This is a design problem against a MalT-like TPR region domain-containing protein from Chloroflexota.

Target sequence: MAHKHIVYMMLADSAAQLRDEAGLMKYALLLEKLALQDDHQPYLAVAHRAWGIACRLAGDYAEAETRLKQAALDLFGTMEARWQIGRTLYELAELNLAQSDLDGARDYYMRALTEFEALQATPDFERTKAAIETLG

Starting minibinder, the first incumbent: RRRRREELREFLEDLYELLREAFNMYTVLYDREEESFRRVWFFRMKGLEEAMKKVEGFITNDPDDEDFRDFLNNLDPRLEPYFWGDPDFRFFF

Modelled complex:
Amino acid sequence: MAHKHIVYMMLADSAAQLRDEAGLMKYALLLEKLALQDDHQPYLAVAHRAWGIACRLAGDYAEAETRLKQAALDLFGTMEARWQIGRTLYELAELNLAQSDLDGARDYYMRALTEFEALQATPDFERTKAAIETLG
Amino acid sequence: RRRRREELREFLEDLYELLREAFNMYTVLYDREEESFRRVWFFRMKGLEEAMKKVEGFITNDPDDEDFRDFLNNLDPRLEPYFWGDPDFRFFF
Repeated sequence: MAHKHIVYMMLADSAAQLRDEAGLMKYALLLEKLALQDDHQPYLAVAHRAWGIACRLAGDYAEAETRLKQAALDLFGTMEARWQIGRTLYELAELNLAQSDLDGARDYYMRALTEFEALQATPDFERTKAAIETLG
Repeated sequence: RRRRREELREFLEDLYELLREAFNMYTVLYDREEESFRRVWFFRMKGLEEAMKKVEGFITNDPDDEDFRDFLNNLDPRLEPYFWGDPDFRFFF
């Protein structure tokens, strides 16, 4: 029984949204370990996204891409979790922006916007739209 | 036994601190969000607050095993809808 797993997931995801490197170092890899032990694909995807963001903040862009694109995005894709896909695409846009790849960033933001529009996820849609406008 | 009770108390205190830390993180996210978009953060914070109150009650009043097990078994289902759902709570993934 995963009695504390939800709380570690909330901590890792919140730390990621806050860009809190200390929280990410503390909780992202722990969540990954727990999710692997339980074969819990949703928590594993969240852990990958969180660690990908931690890697971006640390400047390890290759590992960030692996965690965000080849792990988190793929897992959320197999679950057809559109909201989480959109949130992950947004982070991939942020990763491209951190590398001064404005065209790549725009492409990922636009893909995230499409997901949020289809879901009518208004706060995420407006935030993504604003990010696109700032690029341009 | 005394050792088992001490282990339960330590577990509950650790859980309380984790819940409180999550609540504090959500408070920051709530404060950063535009007023019209704060609803999801409010409900997440309220869920965490209710869990914290339950844990505090167990620390204060030694729970019987059934009450404690029921709480733990329902912790994830109690909190998950606020995390996996649309920010406007129209669906859950």

The structures and the verdicts below are all a prediction model's reading of the interface; nothing here was measured in a laboratory.

What happens when two leucines in the binder are trimmed at once, leucine 18 to valine in the first helix and leucine 75 to alanine in the third?

Result: The pair is predicted to be severely damaging, so the incumbent stays. In the incumbent, Leu18 rests against the target's Lys4, Tyr8 and Leu11, and Leu75 against its Ile6. Val18 keeps Tyr8 and gains Val7 but loses Lys4 and Leu11, while Ala75 meets Ala2 and His3 instead of Ile6. The binder also shifts, and its Phe11 and Leu15 both leave Lys4. The likely reason is that the smaller side chains fill the greasy surface less well, though the pair cannot show which change matters more.

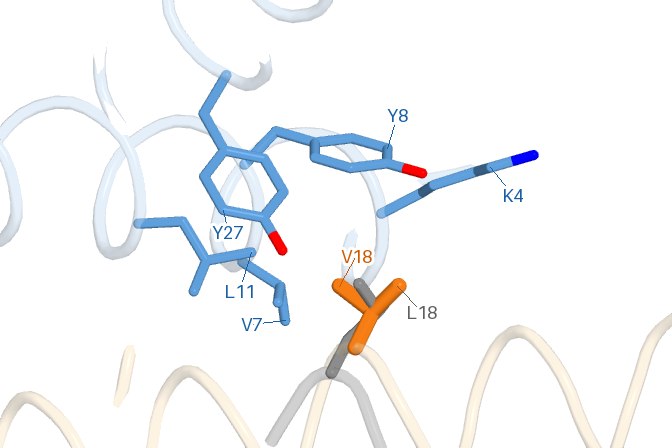
Close-up of leucine 18 to valine, with the old side chain in gray, the new one in orange and the target's Lys4, Val7, Tyr8, Leu11 and Tyr27 in blue. Dashes in these pictures mark polar contacts in a single prediction; a bond that most other predictions lack is treated as absent in the text.

Glu21 sits one helical turn beyond Leu18. How does the binder fare with a single change, glutamate 21 to leucine?

Result: This variant is predicted to impair binding, and the incumbent holds. Glu21 lies against the target's Leu11 and Tyr27 and hydrogen-bonds to Tyr27. Leu21 has only faint contact with Leu11 and Ser14. The binder moves, so that its Phe11 gains Val7 and Tyr8 and its Asp14 hydrogen-bonds to Tyr8, but Leu15, Leu18 and Leu19 each lose a target contact. A plausible reason is that leucine cannot replace the hydrogen bond to Tyr27.

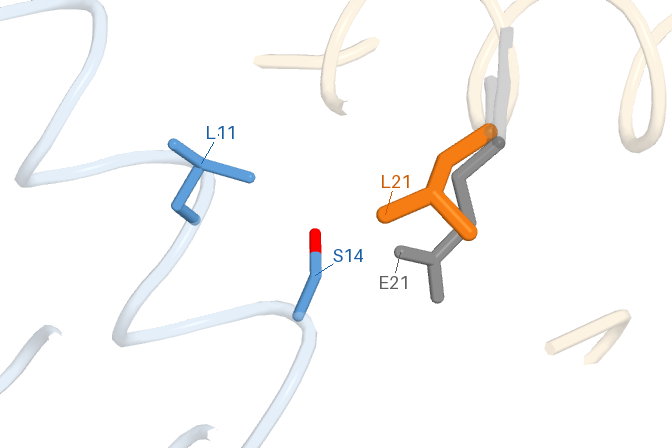
Close-up of glutamate 21 to leucine, the old binder laid onto the new pose, with the target's Leu11 and Ser14.

Can a charged residue stand in for an aromatic one near the end of the third helix, with phenylalanine 83 to glutamate?

Result: The change is predicted to be tolerated, with binding about the same, and the incumbent is kept. Phe83 touches the target's Met9 and Asp13; Glu83 has no lasting contact with the target. Hydrogen bonds from the binder's Asp76 and Glu80 to the target's Tyr43 also disappear, while Phe37 trades Glu126 for Asp124 and Arg127. Perhaps those new contacts offset the losses, but the model does not settle it.

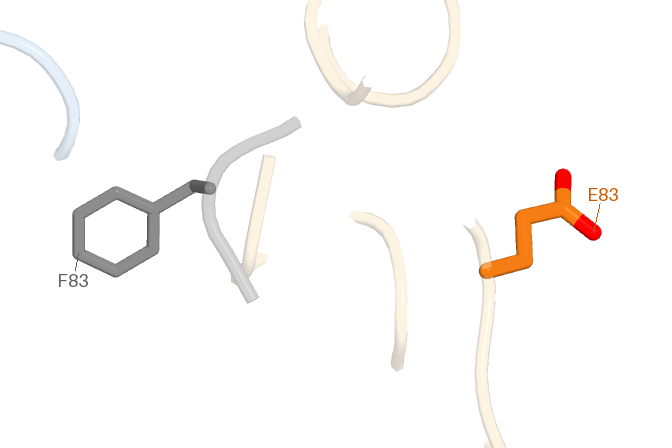
Close-up of phenylalanine 83 to glutamate, the old binder laid onto the new pose, with no target residue close enough to be drawn.

At the start of the third helix, is there room for a much larger side chain, leucine 72 to tryptophan?

Result: Binding is predicted to be essentially unchanged, so nothing is carried forward. Leu72 touches the target's His3, and so does Trp72. The extra aromatic bulk is accommodated but finds no additional partner, which probably explains the lack of gain.

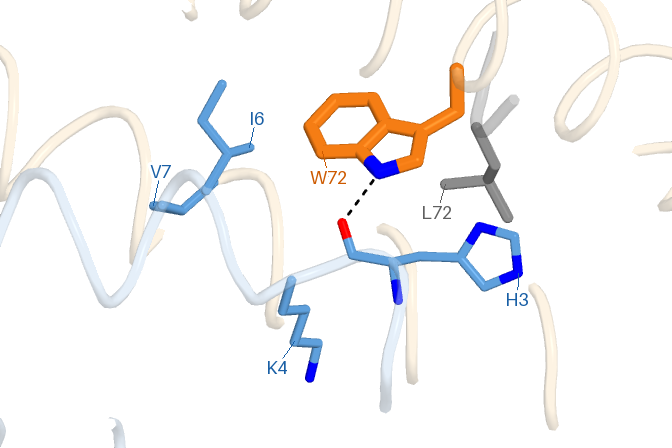
Close-up of leucine 72 to tryptophan, with the target's His3, Lys4, Ile6 and Val7.

The next variant returns to the first helix with two changes, leucine 18 to phenylalanine and glutamate 21 to aspartate. Does a bigger greasy residue beside a shorter acid work?

Result: Together they are predicted to be severely damaging, and the incumbent remains. The model no longer finds a placement it trusts, so there are no new contacts to read. What is at stake is Leu18's contact with the target's Lys4, Tyr8 and Leu11, and Glu21's contact with Leu11 and Tyr27. Phenylalanine may be too large for the spot and aspartate too short to reach Tyr27, but the pair does not separate these possibilities.

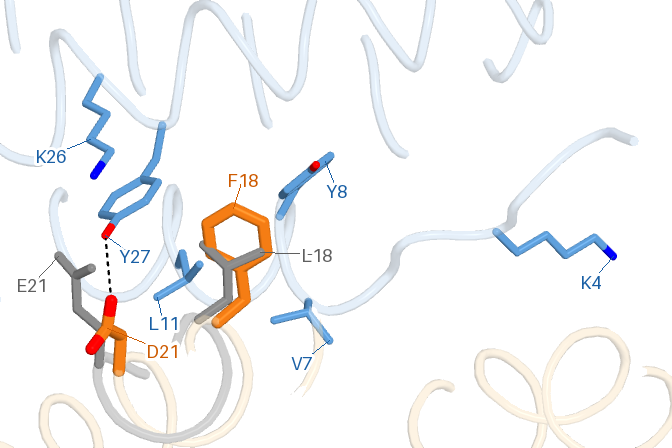
Close-up of leucine 18 to phenylalanine and glutamate 21 to aspartate, with the target's Lys4, Val7, Tyr8, Leu11, Lys26 and Tyr27.

Next door to Leu18, what does a polar ring do in place of a greasy chain, with leucine 19 to histidine?

Result: This one change is predicted to be severely damaging; the incumbent is untouched. Leu19 lies against the target's Val7, and with His19 the model again loses a trustworthy placement. Histidine is more polar than leucine and probably a poor partner for valine.

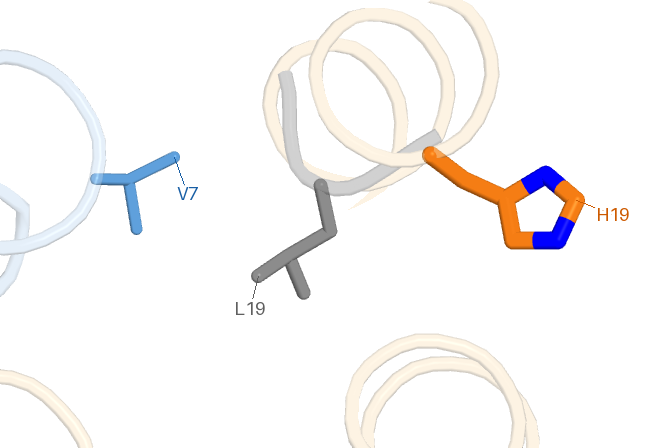
Close-up of leucine 19 to histidine, the variant laid onto the earlier design's pose, with the target's Val7.

In the middle of the third helix, can an acid give way to a large aromatic residue, aspartate 76 to tyrosine?

Result: The swap is predicted to be tolerated, neither better nor worse, and the incumbent stays. Asp76 touches the target's Ile6 and hydrogen-bonds to Tyr43. Tyr76 keeps Ile6 but not the hydrogen bond, and Glu80 loses its own bond to Tyr43 as the binder shifts. Elsewhere Phe83 leaves Asp13 and Trp84 leaves Tyr43, while the binder's Asp86 reaches Trp83. The aromatic ring may make up for the lost polar contact by covering Ile6.

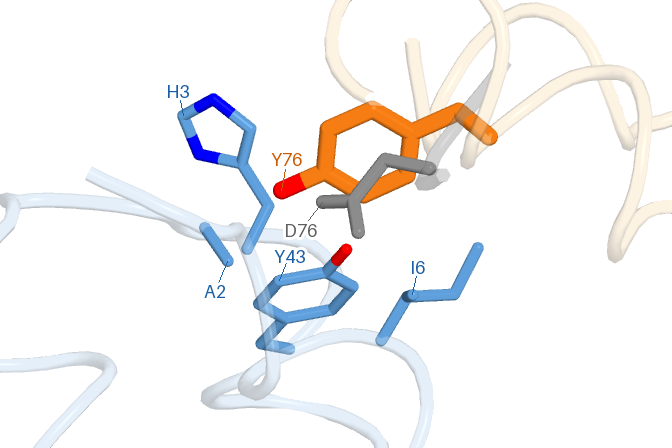
Close-up of aspartate 76 to tyrosine, with the target's Ala2, His3, Ile6 and Tyr43.

Two changes now fall in the first helix, phenylalanine 11 to alanine and glutamate 21 to lysine. What becomes of the interface?

Result: The combination is predicted to be severely damaging, and the incumbent survives. The binder takes up a different pose altogether. Phe11 had met the target's Lys4; Ala11 sits by Val7 and Tyr8. Lys21 has no lasting contact where Glu21 had held Leu11 and Tyr27. Reversing the charge at position 21 is a likely contributor, but losing the ring at position 11 could be one too.

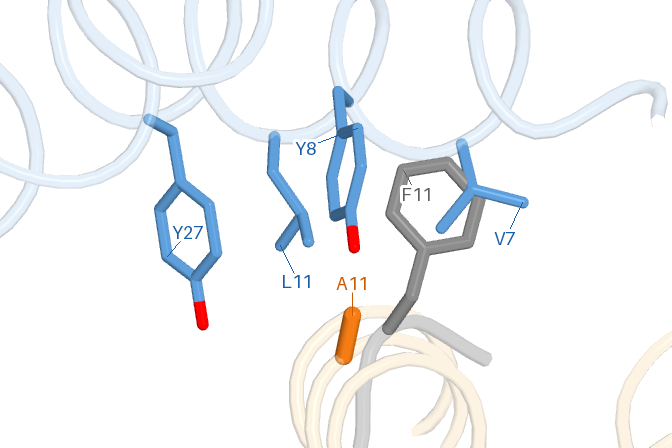
Close-up of phenylalanine 11 to alanine, the old binder laid onto the new pose, with the target's Val7, Tyr8, Leu11 and Tyr27.

Does the tail of the binder need its aromatic residue, or will phenylalanine 91 to proline serve?

Result: Proline is predicted to be tolerated, with no real change in binding, so the incumbent stands. Phe91 touches the target's Leu119, and Pro91 touches nothing steadily. Trp84 also loses Tyr43. The lone contact at Leu119 therefore seems to contribute little.

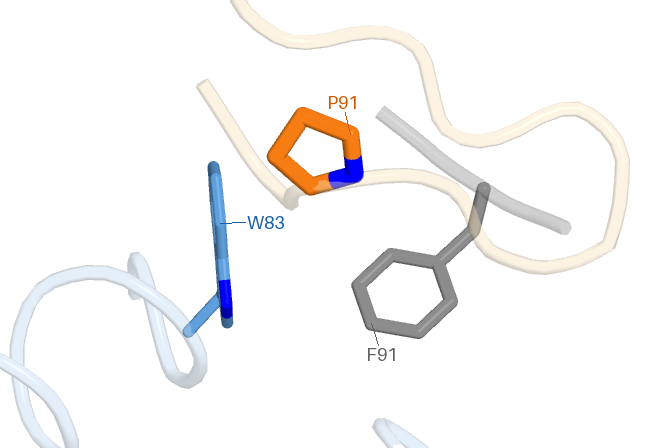
Close-up of phenylalanine 91 to proline, the old binder laid onto the new pose, with the target's Trp83.

What if leucine 18 to tyrosine is paired with phenylalanine 37 to histidine in the second helix?

Result: The pair is predicted to be severely damaging, and the incumbent is retained. Tyr18 keeps the target's Tyr8 and Leu11 and adds Tyr27, but gives up Lys4. His37 keeps Pro123 and loses Glu126. Contact at position 18 is thus largely preserved, so the contacts alone do not explain the size of the drop; tyrosine's bulk may be a poor fit, and histidine's share is unknown.

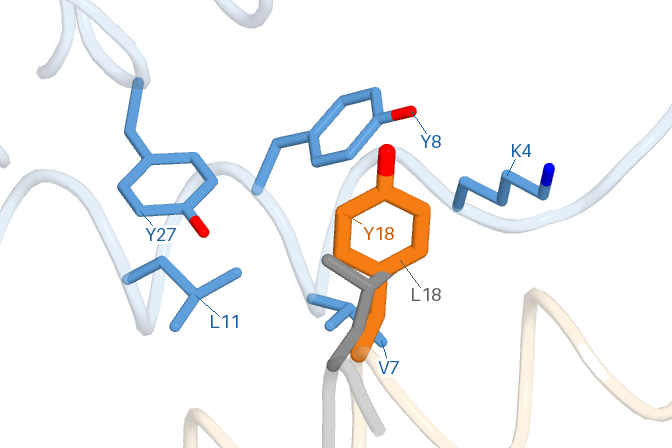
Close-up of leucine 18 to tyrosine, with the target's Lys4, Val7, Tyr8, Leu11 and Tyr27.

One turn earlier in the same helix, how does leucine 15 to methionine compare?

Result: It is predicted to be tolerated, about level with the incumbent, which stays. Both Leu15 and Met15 rest against the target's Lys4. The two side chains are similar in size and greasiness, which fits the flat outcome.

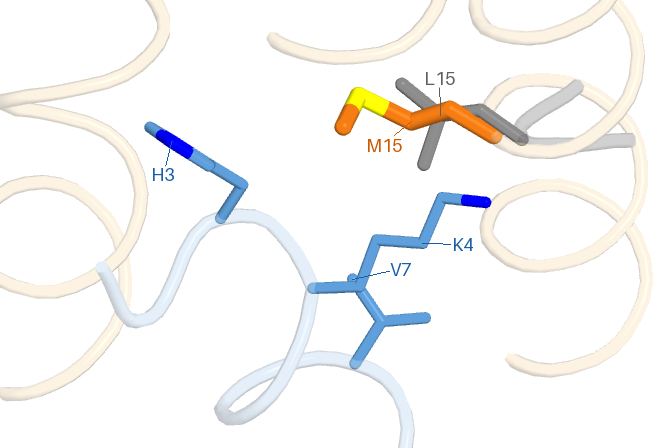
Close-up of leucine 15 to methionine, with the target's His3, Lys4 and Val7.

Back in the tail, can both aromatic residues be replaced together, phenylalanine 91 to leucine and phenylalanine 93 to methionine?

Result: Binding is predicted to hold steady, and the incumbent is unchanged. Phe91 had touched the target's Leu119 and Phe93 its Ala81; neither replacement keeps a steady contact. Phe83 meanwhile gains contact with Gln84, including a hydrogen bond from its backbone, which may compensate.

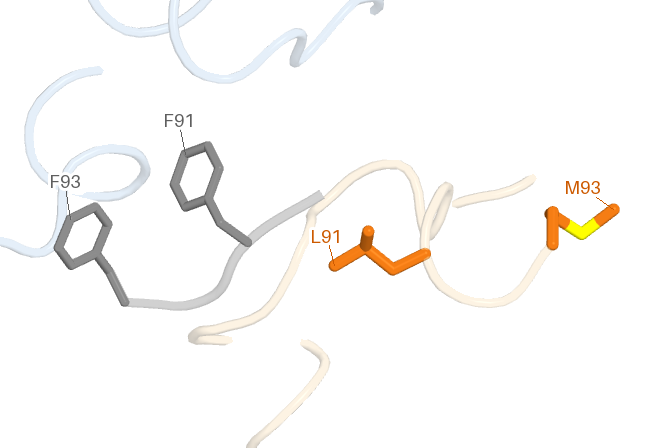
Close-up of phenylalanine 93 to methionine and phenylalanine 91 to leucine, the old binder laid onto the new pose, with no target residue close enough to be drawn.

Position 76 comes up again. What if its side chain is removed altogether, aspartate 76 to glycine?

Result: The change is predicted to improve binding, and this variant becomes the new incumbent. Gly76 only grazes the target's Ile6 and lacks the hydrogen bond to Tyr43. The binder shifts: Met25 gains Tyr27, and Phe37 swaps Glu126 for Asp124 and Arg127, while Tyr26 leaves Met10 and Leu79 leaves Ile6. These mixed contacts do not clearly explain the gain, though the smaller residue may allow a better overall fit.

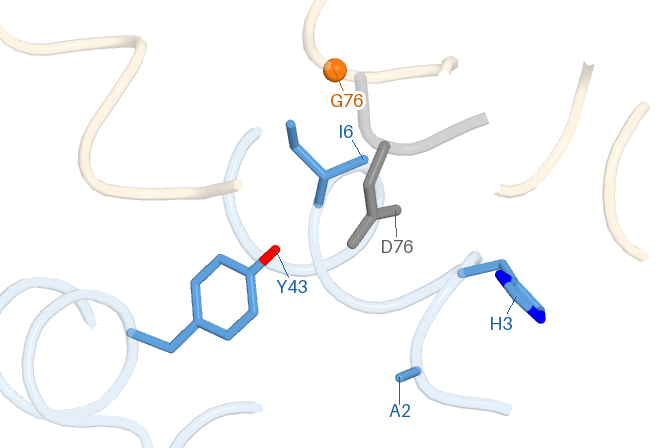
Close-up of aspartate 76 to glycine, with the target's Ala2, His3, Ile6 and Tyr43.

With Gly76 in place, the next variant makes two changes, methionine 25 to phenylalanine in the first helix and phenylalanine 89 to asparagine in the tail. Do they help or hurt?

Result: Together they are predicted to be advantageous, and both join Gly76 in the incumbent. Phe25 keeps Met25's contacts with the target's Leu11, Ser14, Ala15 and Leu18, losing only Tyr27. Asn89 gives up Phe89's contacts with Ile6 and Met9. Elsewhere Tyr26 regains Met10 and hydrogen-bonds to its backbone, and Arg44 forms a salt bridge with Asp13. Those new polar contacts may drive the gain, but credit cannot be divided between the two changes.

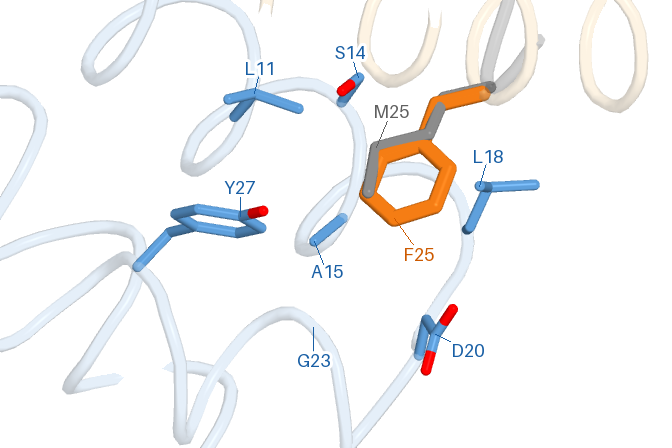
Close-up of methionine 25 to phenylalanine, with the target's Leu11, Ser14, Ala15, Leu18, Asp20, Gly23 and Tyr27.

In the third helix, can a shorter, uncharged residue do the job, glutamate 80 to threonine?

Result: It is predicted to impair binding, and the incumbent keeps its glutamate. Glu80 lies against the target's Ile6 and hydrogen-bonds to Tyr43; Thr80 only brushes Ile6. Tyr26 loses its hydrogen bond to the backbone of Met10, and Trp84 loses Tyr43, though Phe83 gains Met10. Threonine is probably too short to replace glutamate's contacts. The lost bond to Tyr43 cannot be the whole story, since earlier variants at positions 76 and 83 lost it without penalty.

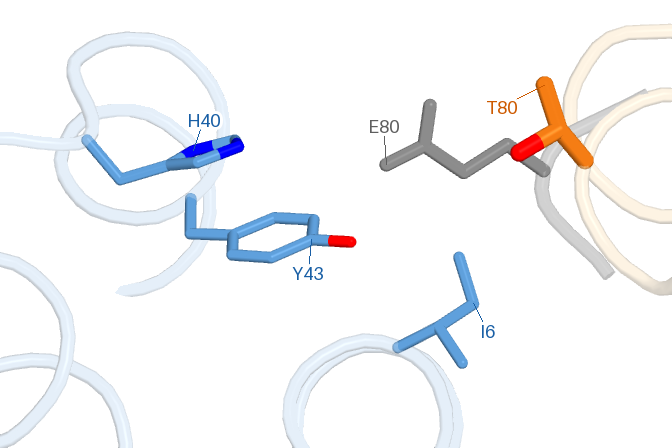
Close-up of glutamate 80 to threonine, with the target's Ile6, His40 and Tyr43.

Two tail residues change next, proline 87 to histidine and asparagine 89 to glutamine. Neither holds a steady target contact in the incumbent, so does it matter?

Result: The pair is predicted to be damaging, though not drastically, and the incumbent stays. His87 finds only a weak touch on the target's Leu119, and Gln89 finds nothing steady. The losses lie elsewhere: Trp41 leaves Gln17, Trp84 leaves Met9, and a backbone-to-backbone hydrogen bond between Phe93 and Arg82 is gone. Losing proline's rigidity may disturb the tail, but the pair leaves this open.

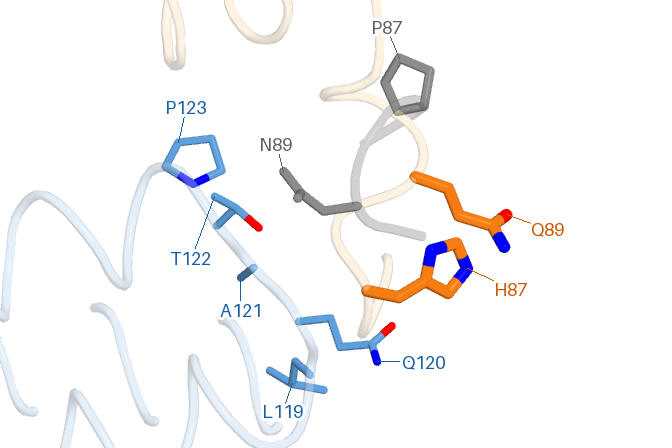
Close-up of asparagine 89 to glutamine and proline 87 to histidine, with the target's Leu119, Gln120, Ala121, Thr122 and Pro123.

Finally, at the start of the third helix, how does leucine 72 to methionine behave?

Result: It is predicted to be tolerated, with no meaningful difference, so the incumbent is not replaced. Met72 still touches the target's His3, but the hydrogen bond from the residue's backbone to His3 is lost. The similar greasy character of the two side chains may explain why so little changes.

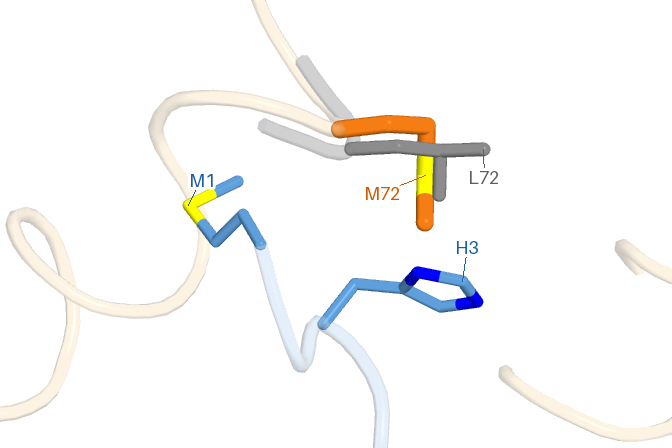
Close-up of leucine 72 to methionine, with the target's Met1 and His3.

The best design overall is therefore the starting binder with three changes: aspartate 76 to glycine, methionine 25 to phenylalanine and phenylalanine 89 to asparagine. It is predicted to bind far better than the start.

Final design: RRRRREELREFLEDLYELLREAFNFYTVLYDREEESFRRVWFFRMKGLEEAMKKVEGFITNDPDDEDFRDFLNNLGPRLEPYFWGDPDNRFFF

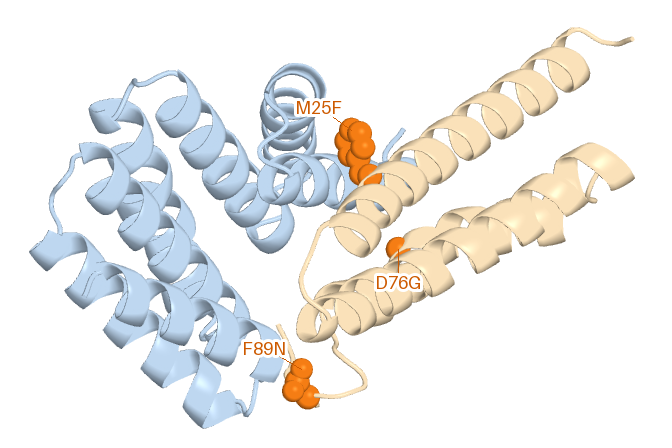
The whole final complex, target in pale blue and binder in pale orange, with the side chains that differ from the start as orange spheres.

What, then, does this target want from a binder? The predictions favor a first helix that lays greasy side chains along the target's Lys4, Val7, Tyr8 and Leu11. Leucine is the safest choice at position 18: valine, phenylalanine and tyrosine all fare far worse, though each arrives with a second change. Position 19 also favors leucine over histidine, while position 15 accepts methionine. Position 21 favors glutamate, which can hydrogen-bond to Tyr27; leucine alone impairs binding, and aspartate and lysine appear only in failing pairs. Phenylalanine at position 25 looks promising against Leu11, Ser14, Ala15 and Leu18, but it was tested only alongside the tail change at position 89.

In the third helix, the predictions favor glycine at position 76 and glutamate at position 80, near Ile6 and Tyr43. Position 72 is permissive, taking leucine, tryptophan or methionine beside His3. Phe83, Phe91 and Phe93 could be replaced in the starting design without predicted cost, but that was not retested in the final one. What to avoid is polar or poorly sized residues in the greasy stripe of the first helix, loss of the acid at position 21, and the assumption that a tail residue without contacts, such as Pro87 or Asn89, is free to change.